The target is MLP-like protein 43, from Anacardiaceae.

Target sequence: MHHHQLHLLYTKMALRGQLKDAVVIGAPADKVYEFYTRKPYEMKKSSPGKILGVDLTEGQWGKDGSVYCWNCVLDGKTVYLKGKVGIDDINKSASHKEVEGHLMNSFKSFIISIQVIPNLEKGCSVLWTFDYEKVNVNVEDPTSLLQFVVDCCKDVGVYLNPMAPQLQTN

Starting binder sequence: MSEIEEIIERLEKLQYLFLNALVAAILAKKAFKKANGDDEDNDDIIEKFDEMIDFADDKAKEIQKLIKKYRKKLAKQ

This is the structural model for those sequences.
């Protein structure tokens, strides 16, 4: 009787989701990647009022397996996102696997990933990926959080290259 | 440069192109939605963008697995 096993499989597939977005930045790929992986505590300067700070809870800045805690203002509320960091310097990719905080109320698992891709010309693109499993079907997809990280990422681009055009903010 | 090193270099260039195609497809979908809204008449077009995104993402991941395989081979030389 495979009906029970098929039901469990369909339930897990319905709860799993992925979102992607991308941000074009005028700053060099290496600088953007280093900023996110090794200097995220500067995000309170690049995104004032959105990012209140980033704390090193375990390990070292830029070390695979470290734990970072992001203190953010989402929808007017102070929240935190604490996660285990994965780092792949060769591919300029990093992940933040949530272990505690705001997202764990609604998601059984949540991974925020970036890959920094040099553009064919100047600058780079930051590919954002959310991989998640909802605690139940009533949880909405995290599109507001995706827009938040995209907006902060645009702020990073301005912060790292203040000579870039400022008219492309939306 | 060894044969393995050249294979890795060619795969890295190929992956780079698929990653740029992935970003371009994501941004093209966003531009389309901004210009045309969430009209149900455009669901077929949005589905085509999603297919392009999924294809480019899948290929970039497949190429990454090949690169890792050949990097392991290089390390054993």
């Amino acid at each position: 009787m495979h009906h029970h096993q098929l039901h469990l499989l369909y339930t897990k597939m319905a709860l799993r989701g992925q979102l992607k977005d991308a941000v074009v930045i005028g700053a060099p790929a290496d600088k953007v990647y280093e900023f996110y992986t090794r200097k995220p505590y500067e995000m309170k300067k690049s995104s004032p009022g959105k990012i209140l700070g980033v704390d090193l809870t375990e390990g070292q800045w830029g070390k695979d397996g470290s734990v970072y805690c992001w203190n953010c203002v989402l929808d007017g509320k102070t929240v935190y996102l604490k996660g285990k960091v994965g780092i792949d310097d060769i591919n300029k990719s990093a992940s933040h696997k949530e272990v505690e905080g705001h997202l764990m109320n609604s998601f059984k698992s949540f991974i925020i990933s970036i890959q920094v891709i040099p553009n064919l010309e100047k600058g780079c693109s930051v590919l954002w990926t959310f991989d998640y499993e909802k605690v139940n079907v009533n949880v909405e997809d995290p599109t507001s959080l995706l827009q938040f990280v995209v907006d902060c990422c645009k702020d990073v681009g301005v912060y790292l290259n203040p000579m870039a055009p400022q008219l492309q903010t939306n | 440069m060894s044969e393995i090193e050249e294979i890795i270099e060619r795969l890295e260039k190929l992956q780079y192109l698929f990653l740029n195609a992935l970003v371009a497809a994501i941004l093209a979908k966003k531009a389309f939605k901004k210009a045309n809204g969430d009209d149900e008449d455009n669901d077929d077009i949005i589905e085509k963008f999603d297919e392009m995104i999924d294809f480019a993402d899948d290929k970039a991941k497949e190429i990454q697995k090949l690169i890792k395989k050949y990097r392991k081979k290089l390390a054993k030389q």

Every structure and every effect on binding described here was predicted by computer rather than measured.

## Candidate 1: Positions 23 and 53

The first candidate changed the binder's valine 23 to aspartate and isoleucine 53 to tyrosine. Val23, on the first helix, rested against the target's Ala22 and Ser125, while Ile53, on the second, grazed target Lys20.

Predicted engagement of the target waned sharply, so the starting design remained the template. The binder shifted position, with Asp23 meeting target Leu127 and forming a salt bridge to Lys20, while Tyr53 found no lasting partner. A charge probably suited valine's snug site poorly.

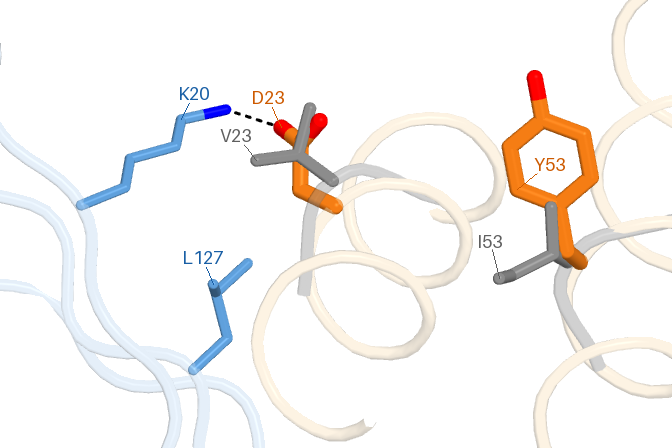
Valine 23 to aspartate and isoleucine 53 to tyrosine, with the old binder overlaid on the new pose, old side chains gray, new ones orange, and target Lys20 and Leu127 blue. Throughout, dashed lines are the polar contacts of just the one model drawn; the description keeps to bonds found in a majority of the models.

## Candidate 2: Positions 20 and 58

Next came asparagine 20 to threonine and aspartate 58 to serine. The binder's Asn20 brushed the target from Ile117 to Leu120, and Asp58 made no regular contact.

The computed verdict on binding was a gain, and this became the template. Neither new residue touched the target consistently, so the contacts leave the improvement unexplained.

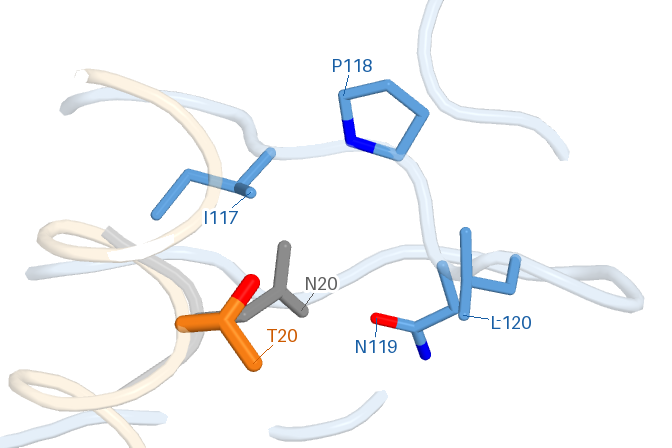
Asparagine 20 to threonine, with target Ile117, Pro118, Asn119 and Leu120.

## Candidate 3: Positions 19, 57 and 64

This candidate changed leucine 19 to serine, aspartate 57 to histidine and glutamine 64 to glutamate. Leu19 lay against target Gln115 and Ile117, Asp57 formed a salt bridge with target Lys20, and Gln64 just reached target Asn91.

The result was likely a poorer binder than the template. Ser19 retained only Ile117, His57 touched Lys20 without the salt bridge, and Glu64 leaned on Asn91 near the target's negative Asp88. Reduced packing, lost charge pairing and repulsion could each have contributed.

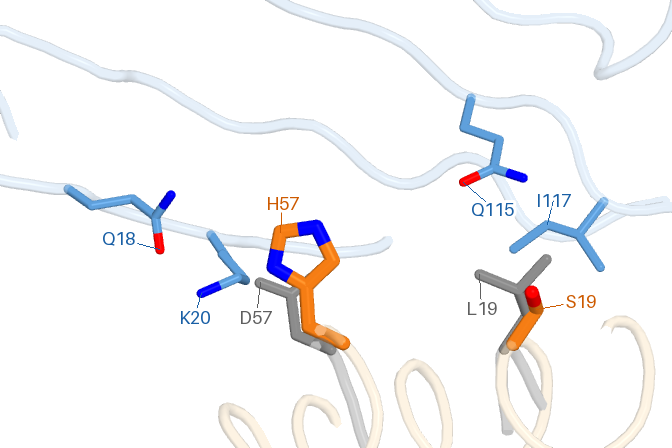
Leucine 19 to serine and aspartate 57 to histidine, with target Lys20, Gln115 and Ile117.

## Candidate 4: Positions 22 and 44

The mutations were leucine 22 to glutamate and aspartate 44 to alanine. Leu22 sat against target Leu127, while Asp44 was outside the interface.

The predicted effect on binding was neutral, and the template stayed. Glu22 kept the Leu127 contact and added a salt bridge to target Lys20, as contacts shifted elsewhere. Exposed charges already interact well with water, so pairing them may have earned little.

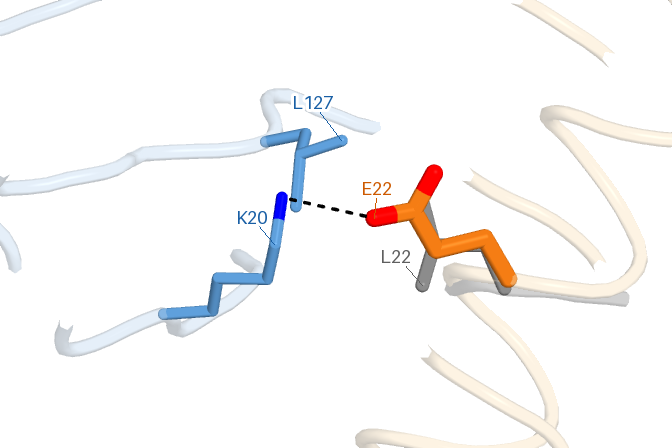
Leucine 22 to glutamate, with target Lys20 and Leu127.

## Candidate 5: Positions 16, 49 and 64

This candidate combined tyrosine 16 to histidine, phenylalanine 49 to tyrosine and glutamine 64 to leucine. Tyr16 covered target Ile117, Pro118 and Leu120, hydrogen bonding to the backbone of Pro118 and Leu120. Phe49 had no stable target partner, and Gln64 skimmed target Asn91.

The binder was predicted to stick better than the template, and replaced it. His16 kept the Pro118 hydrogen bond, Tyr49 stayed off the target, and Leu64 settled against Asn91. The binder's Gln15 also gained a hydrogen bond to Asn91 and its Arg71 reached target Ile90, although Leu22 and Asp57 lost some packing. A closer fit to the Ile90 and Asn91 loop may explain the gain, but no single mutation can take the credit.

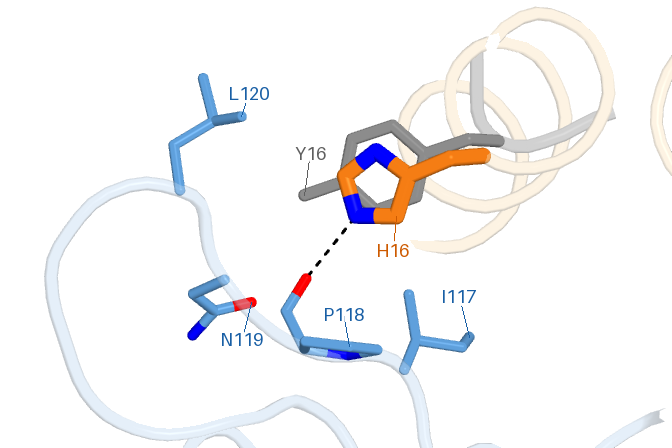
Tyrosine 16 to histidine, with target Ile117, Pro118, Asn119 and Leu120.

## Candidate 6: Positions 22 and 68

Leucine 22 to glutamate returned, alongside lysine 68 to threonine. Leu22 now only grazed target Leu127, and Lys68 formed a salt bridge with target Asp88.

Modelled engagement persisted essentially unchanged, and neither mutation was kept. Glu22 met Leu127 and paired with target Lys20, while Thr68 let go of Asp88. The new salt bridge may have offset the lost one, or neither mattered much.

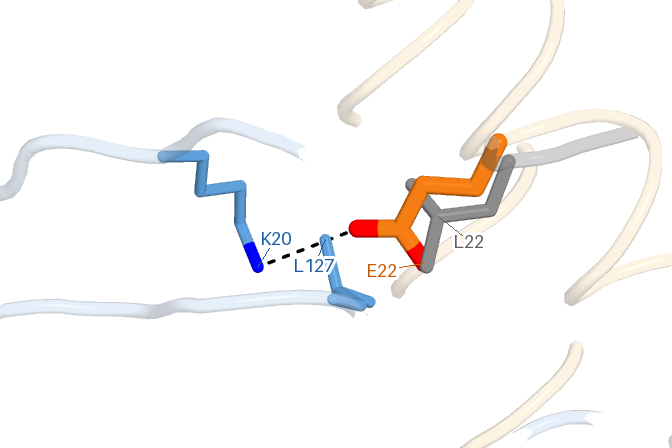
Leucine 22 to glutamate, beside target Lys20 and Leu127.

## Candidate 7: Positions 13 and 15

Here the changes were lysine 13 to glycine and glutamine 15 to arginine. Lys13 lay outside the interface, and Gln15 hydrogen bonded to target Asn91.

The computed call on binding was no change, so the template held. Gly13 remained uninvolved, while Arg15 bonded to both Asn91 and target Gln115. The cost of pinning down a long, flexible side chain may have cancelled any benefit.

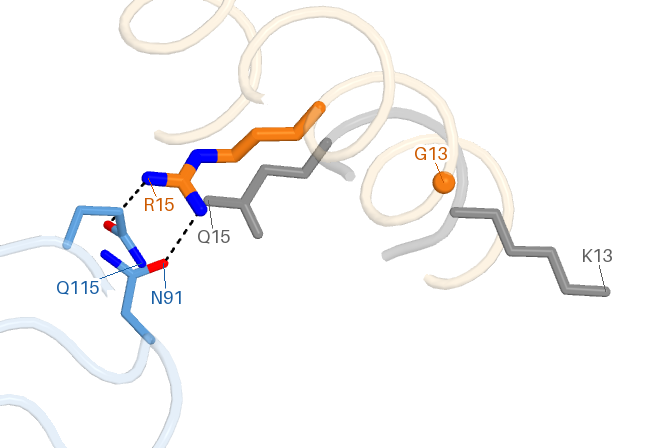
Glutamine 15 to arginine and lysine 13 to glycine, with target Asn91 and Gln115.

## Candidate 8: Positions 15, 47 and 72

Glutamine 15 to arginine was then joined by glutamate 47 to aspartate and lysine 72 to alanine. Of the old residues, only Gln15 reliably contacted the target, at Asn91.

This binder was likely on par with the template and was set aside. Arg15 hydrogen bonded to target Gln115 instead, apparently an even trade, and Asp47 and Ala72 stayed out of the interface.

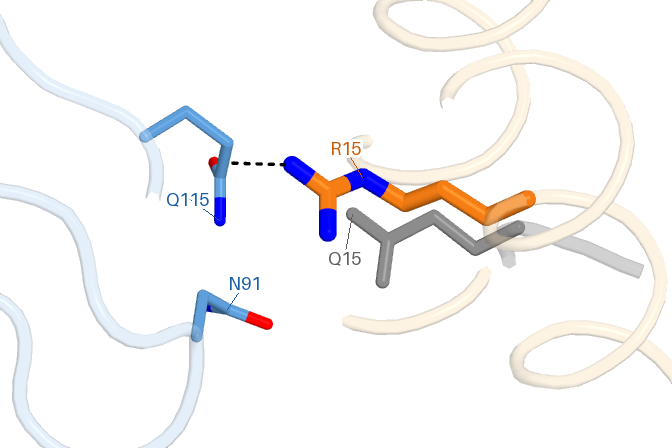
Glutamine 15 to arginine, with target Asn91 and Gln115.

## Candidate 9: Positions 27 and 43

This candidate changed leucine 27 to glutamine and aspartate 43 to glutamate. Leu27 rested on target Ala22, and Asp43 had no regular target contact.

The modelled effect on binding was neutral, leaving the template in place. Gln27 hydrogen bonded to the backbone of Ala22, and Glu43 found no partner. This stretch of target strand seemed to accept either a greasy or a polar neighbor.

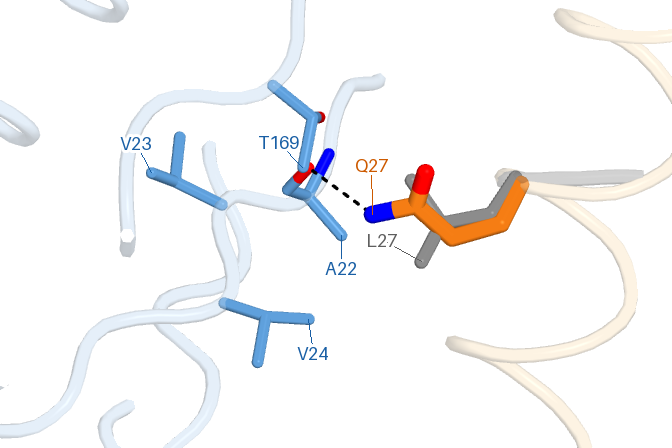
Leucine 27 to glutamine, with the target's Ala22, Val23, Val24 and Thr169.

## Candidate 10: Positions 19 and 23

The next pair was leucine 19 to alanine and valine 23 to alanine. A helical turn apart, Leu19 contacted target Gln115 and Ile117, and Val23 contacted target Ala22 and Ser125.

The binder was predicted to stick far worse than the template. Ala19 retained only Ile117, Ala23 scarcely reached the target, and His16 lost its hydrogen bond to target Pro118. Alanine was probably too small to fill the middle of the interface, though the mutations' separate shares are unknown.

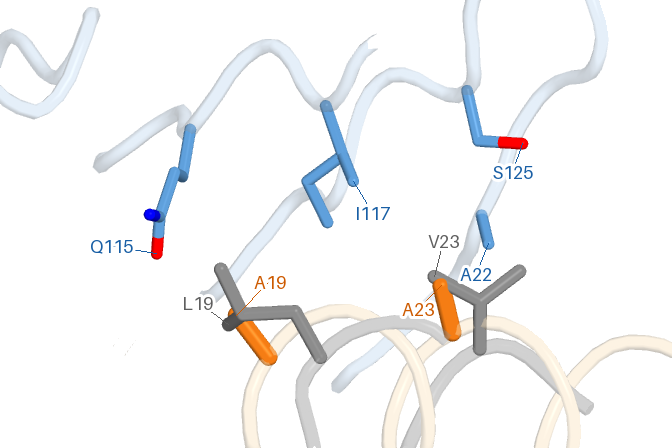
Valine 23 to alanine and leucine 19 to alanine, with target Ala22, Gln115, Ile117 and Ser125.

## Candidate 11: Positions 15, 44 and 47

Glutamine 15 to arginine appeared again, with aspartate 44 to alanine and glutamate 47 to aspartate. Gln15 bonded to target Asn91, while both acidic residues lay outside the interface.

Predicted engagement held about level, and nothing was carried forward. Arg15 again exchanged Asn91 for target Gln115, and Ala44 and Asp47 stayed uninvolved. Either hydrogen bond partner seemed to serve.

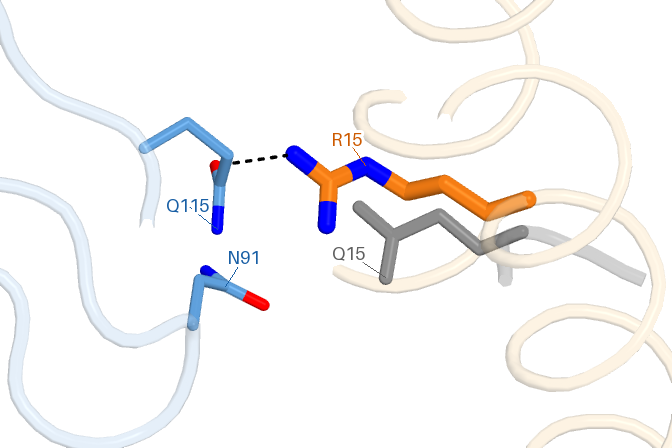
Glutamine 15 to arginine, beside target Asn91 and Gln115.

## Candidate 12: Positions 23, 27 and 64

This candidate changed valine 23 to glycine, leucine 27 to phenylalanine and leucine 64 to methionine. Val23 touched target Ala22 and Ser125, Leu27 shared Ala22, and Leu64 lay against target Asn91.

The computed verdict on binding was a large loss. The binder could not be placed reliably, so its new contacts are unknown. Glycine is a plausible culprit because it removes the side chain and destabilizes helices, but the other mutations may have contributed.

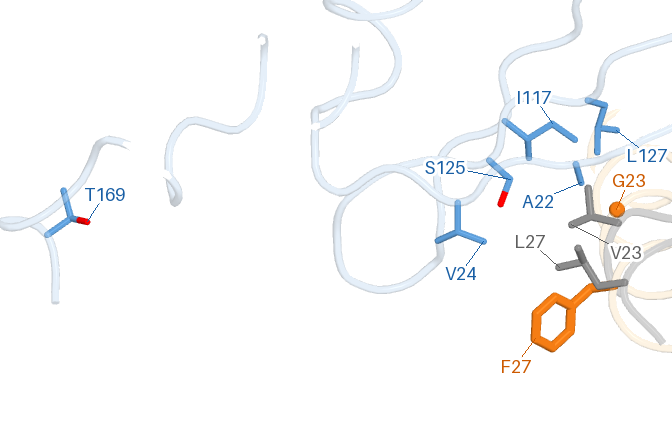
Leucine 27 to phenylalanine and valine 23 to glycine, with target Ala22, Val24, Ile117, Ser125 and Leu127.

## Candidate 13: Positions 19, 26 and 64

The mutations were leucine 19 to phenylalanine, isoleucine 26 to valine and leucine 64 to lysine. Leu19 met target Gln115 and Ile117, Ile26 met target Lys20 and Asp21, and Leu64 met target Asn91.

This was likely a weaker binder than the template. The new residues kept those partners and Lys64 added a salt bridge to target Asp88, but Gln15 lost its bond to Asn91. The contacts explain little here. Perhaps the rigid ring fitted less well at 19, or lysine suited the loop less than leucine did.

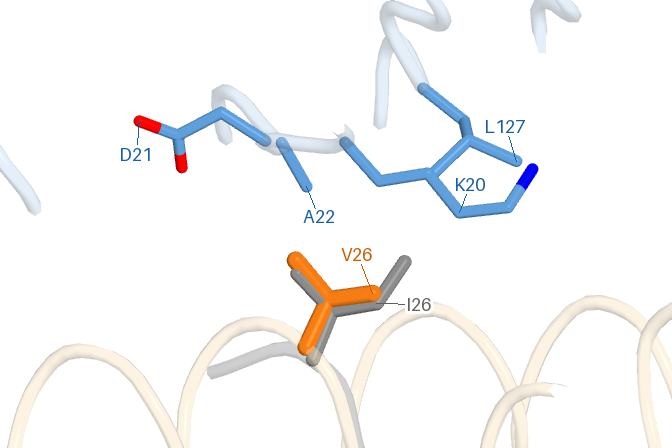
Isoleucine 26 to valine, with target Lys20, Asp21, Ala22 and Leu127.

## Candidate 14: Positions 34, 57 and 68

Next were lysine 34 to alanine, aspartate 57 to glutamate and lysine 68 to glutamate. Lys34 hydrogen bonded to the backbone of target Asn170, while Asp57 and Lys68 formed salt bridges with target Lys20 and Asp88, respectively.

The predicted effect on binding was detrimental. Glu57 preserved its bridge, but Ala34 lost contact and Glu68 put a negative charge beside Asp88. Since threonine at 68 had been tolerated in candidate 6, repulsion or the missing Asn170 bond seems a likelier cause than the broken Asp88 bridge alone.

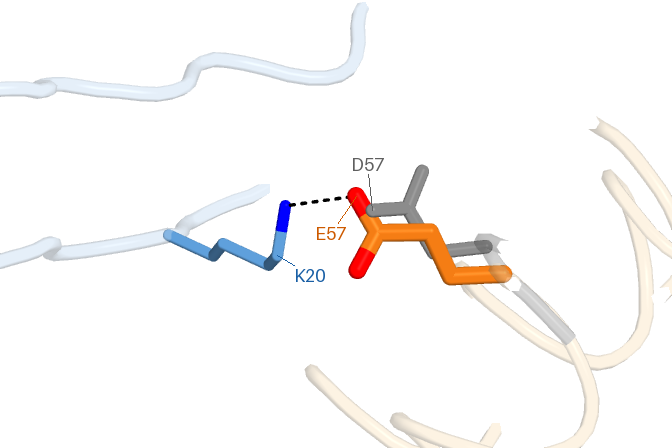
Aspartate 57 to glutamate, with target Lys20.

## Candidate 15: Positions 19, 26 and 64

This candidate changed leucine 19 to threonine, isoleucine 26 to lysine and leucine 64 to alanine. Leu19 covered target Gln115 and Ile117, Ile26 lay along target Lys20 and Asp21, and Leu64 touched target Asn91.

The binder was expected to stick far worse than the template. No dependable arrangement emerged from which to read contacts. Shrinking both leucines probably removed useful packing, and Lys26 may have been repelled by the target's Lys20.

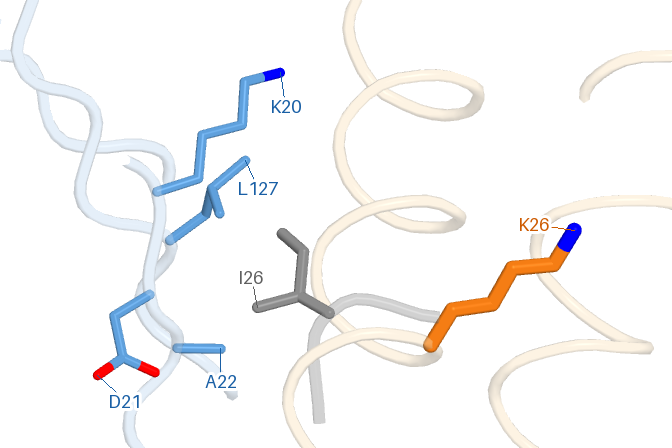
Isoleucine 26 to lysine, with target Lys20, Asp21, Ala22 and Leu127.

## Candidate 16: Positions 26, 30 and 71

Here the mutations were isoleucine 26 to valine, lysine 30 to glutamine and arginine 71 to phenylalanine. Ile26 contacted target Lys20 and Asp21, Lys30 formed a salt bridge with Asp21, and Arg71 leaned on target Ile90.

Computed engagement stayed much the same, and the template was retained. Val26 kept its partners and added target Leu127, Gln30 hydrogen bonded to Asp21, and Phe71 rested on Ile90. Each replacement apparently did a similar job, which also suggests that Val26 was not the main problem in candidate 13.

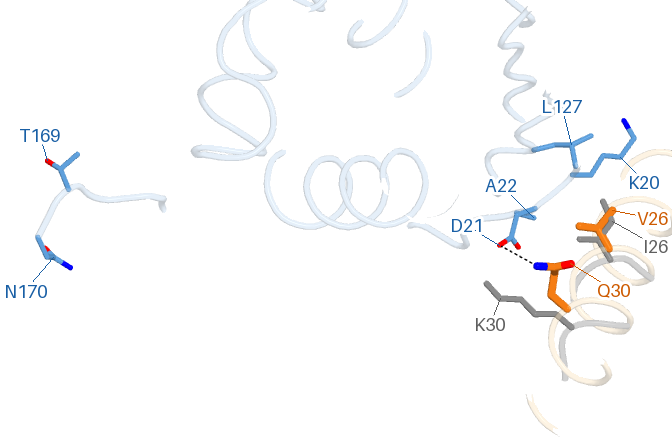
Isoleucine 26 to valine and lysine 30 to glutamine, with target Lys20, Asp21, Ala22 and Leu127.

## What this target wants

The best predicted binder was candidate 5. It inherited asparagine 20 to threonine and aspartate 58 to serine, then added tyrosine 16 to histidine, phenylalanine 49 to tyrosine and glutamine 64 to leucine.

Final binder sequence: MSEIEEIIERLEKLQHLFLTALVAAILAKKAFKKANGDDEDNDDIIEKYDEMIDFADSKAKEILKLIKKYRKKLAKQ

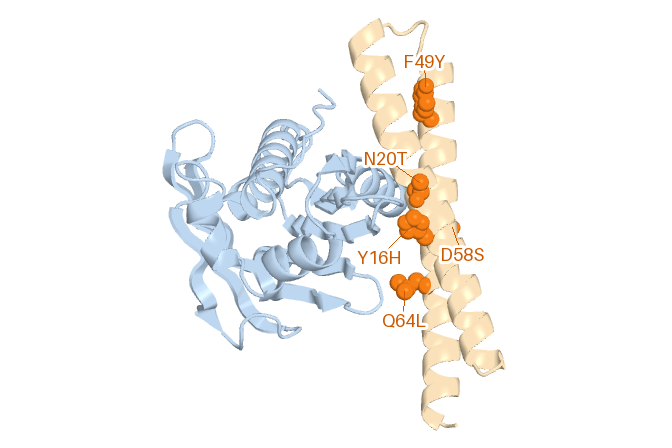
The final complex, with the target pale blue, the binder pale orange and the side chains that differ from the start as orange spheres.

The predictions favored a stripe of branched hydrophobic residues on the binder's first helix, with Leu19, Val23 and isoleucine or valine at 26 lying against the target's strands. Every candidate that altered 19 or 23 fared worse, although each carried other mutations too.

Around that stripe, they favored glutamine or arginine at 15 for target Asn91 or Gln115, His16 for the backbone of target Pro118, and lysine or glutamine at 30 for target Asp21. Position 27 accepted leucine or glutamine, and Lys34 reached target Asn170. On the second helix, the preferred design set Asp57 against target Lys20, Leu64 against target Asn91, Lys68 against target Asp88 and Arg71 against target Ile90.

Extra salt bridges and hydrogen bonds at the edges brought no clear predicted gain. The predictions argued against shrinking or enlarging Leu19, putting a tiny or charged residue at 23, and, more tentatively, placing like charges together: lysine at 26 near target Lys20, or glutamate at 64 or 68 near target Asp88.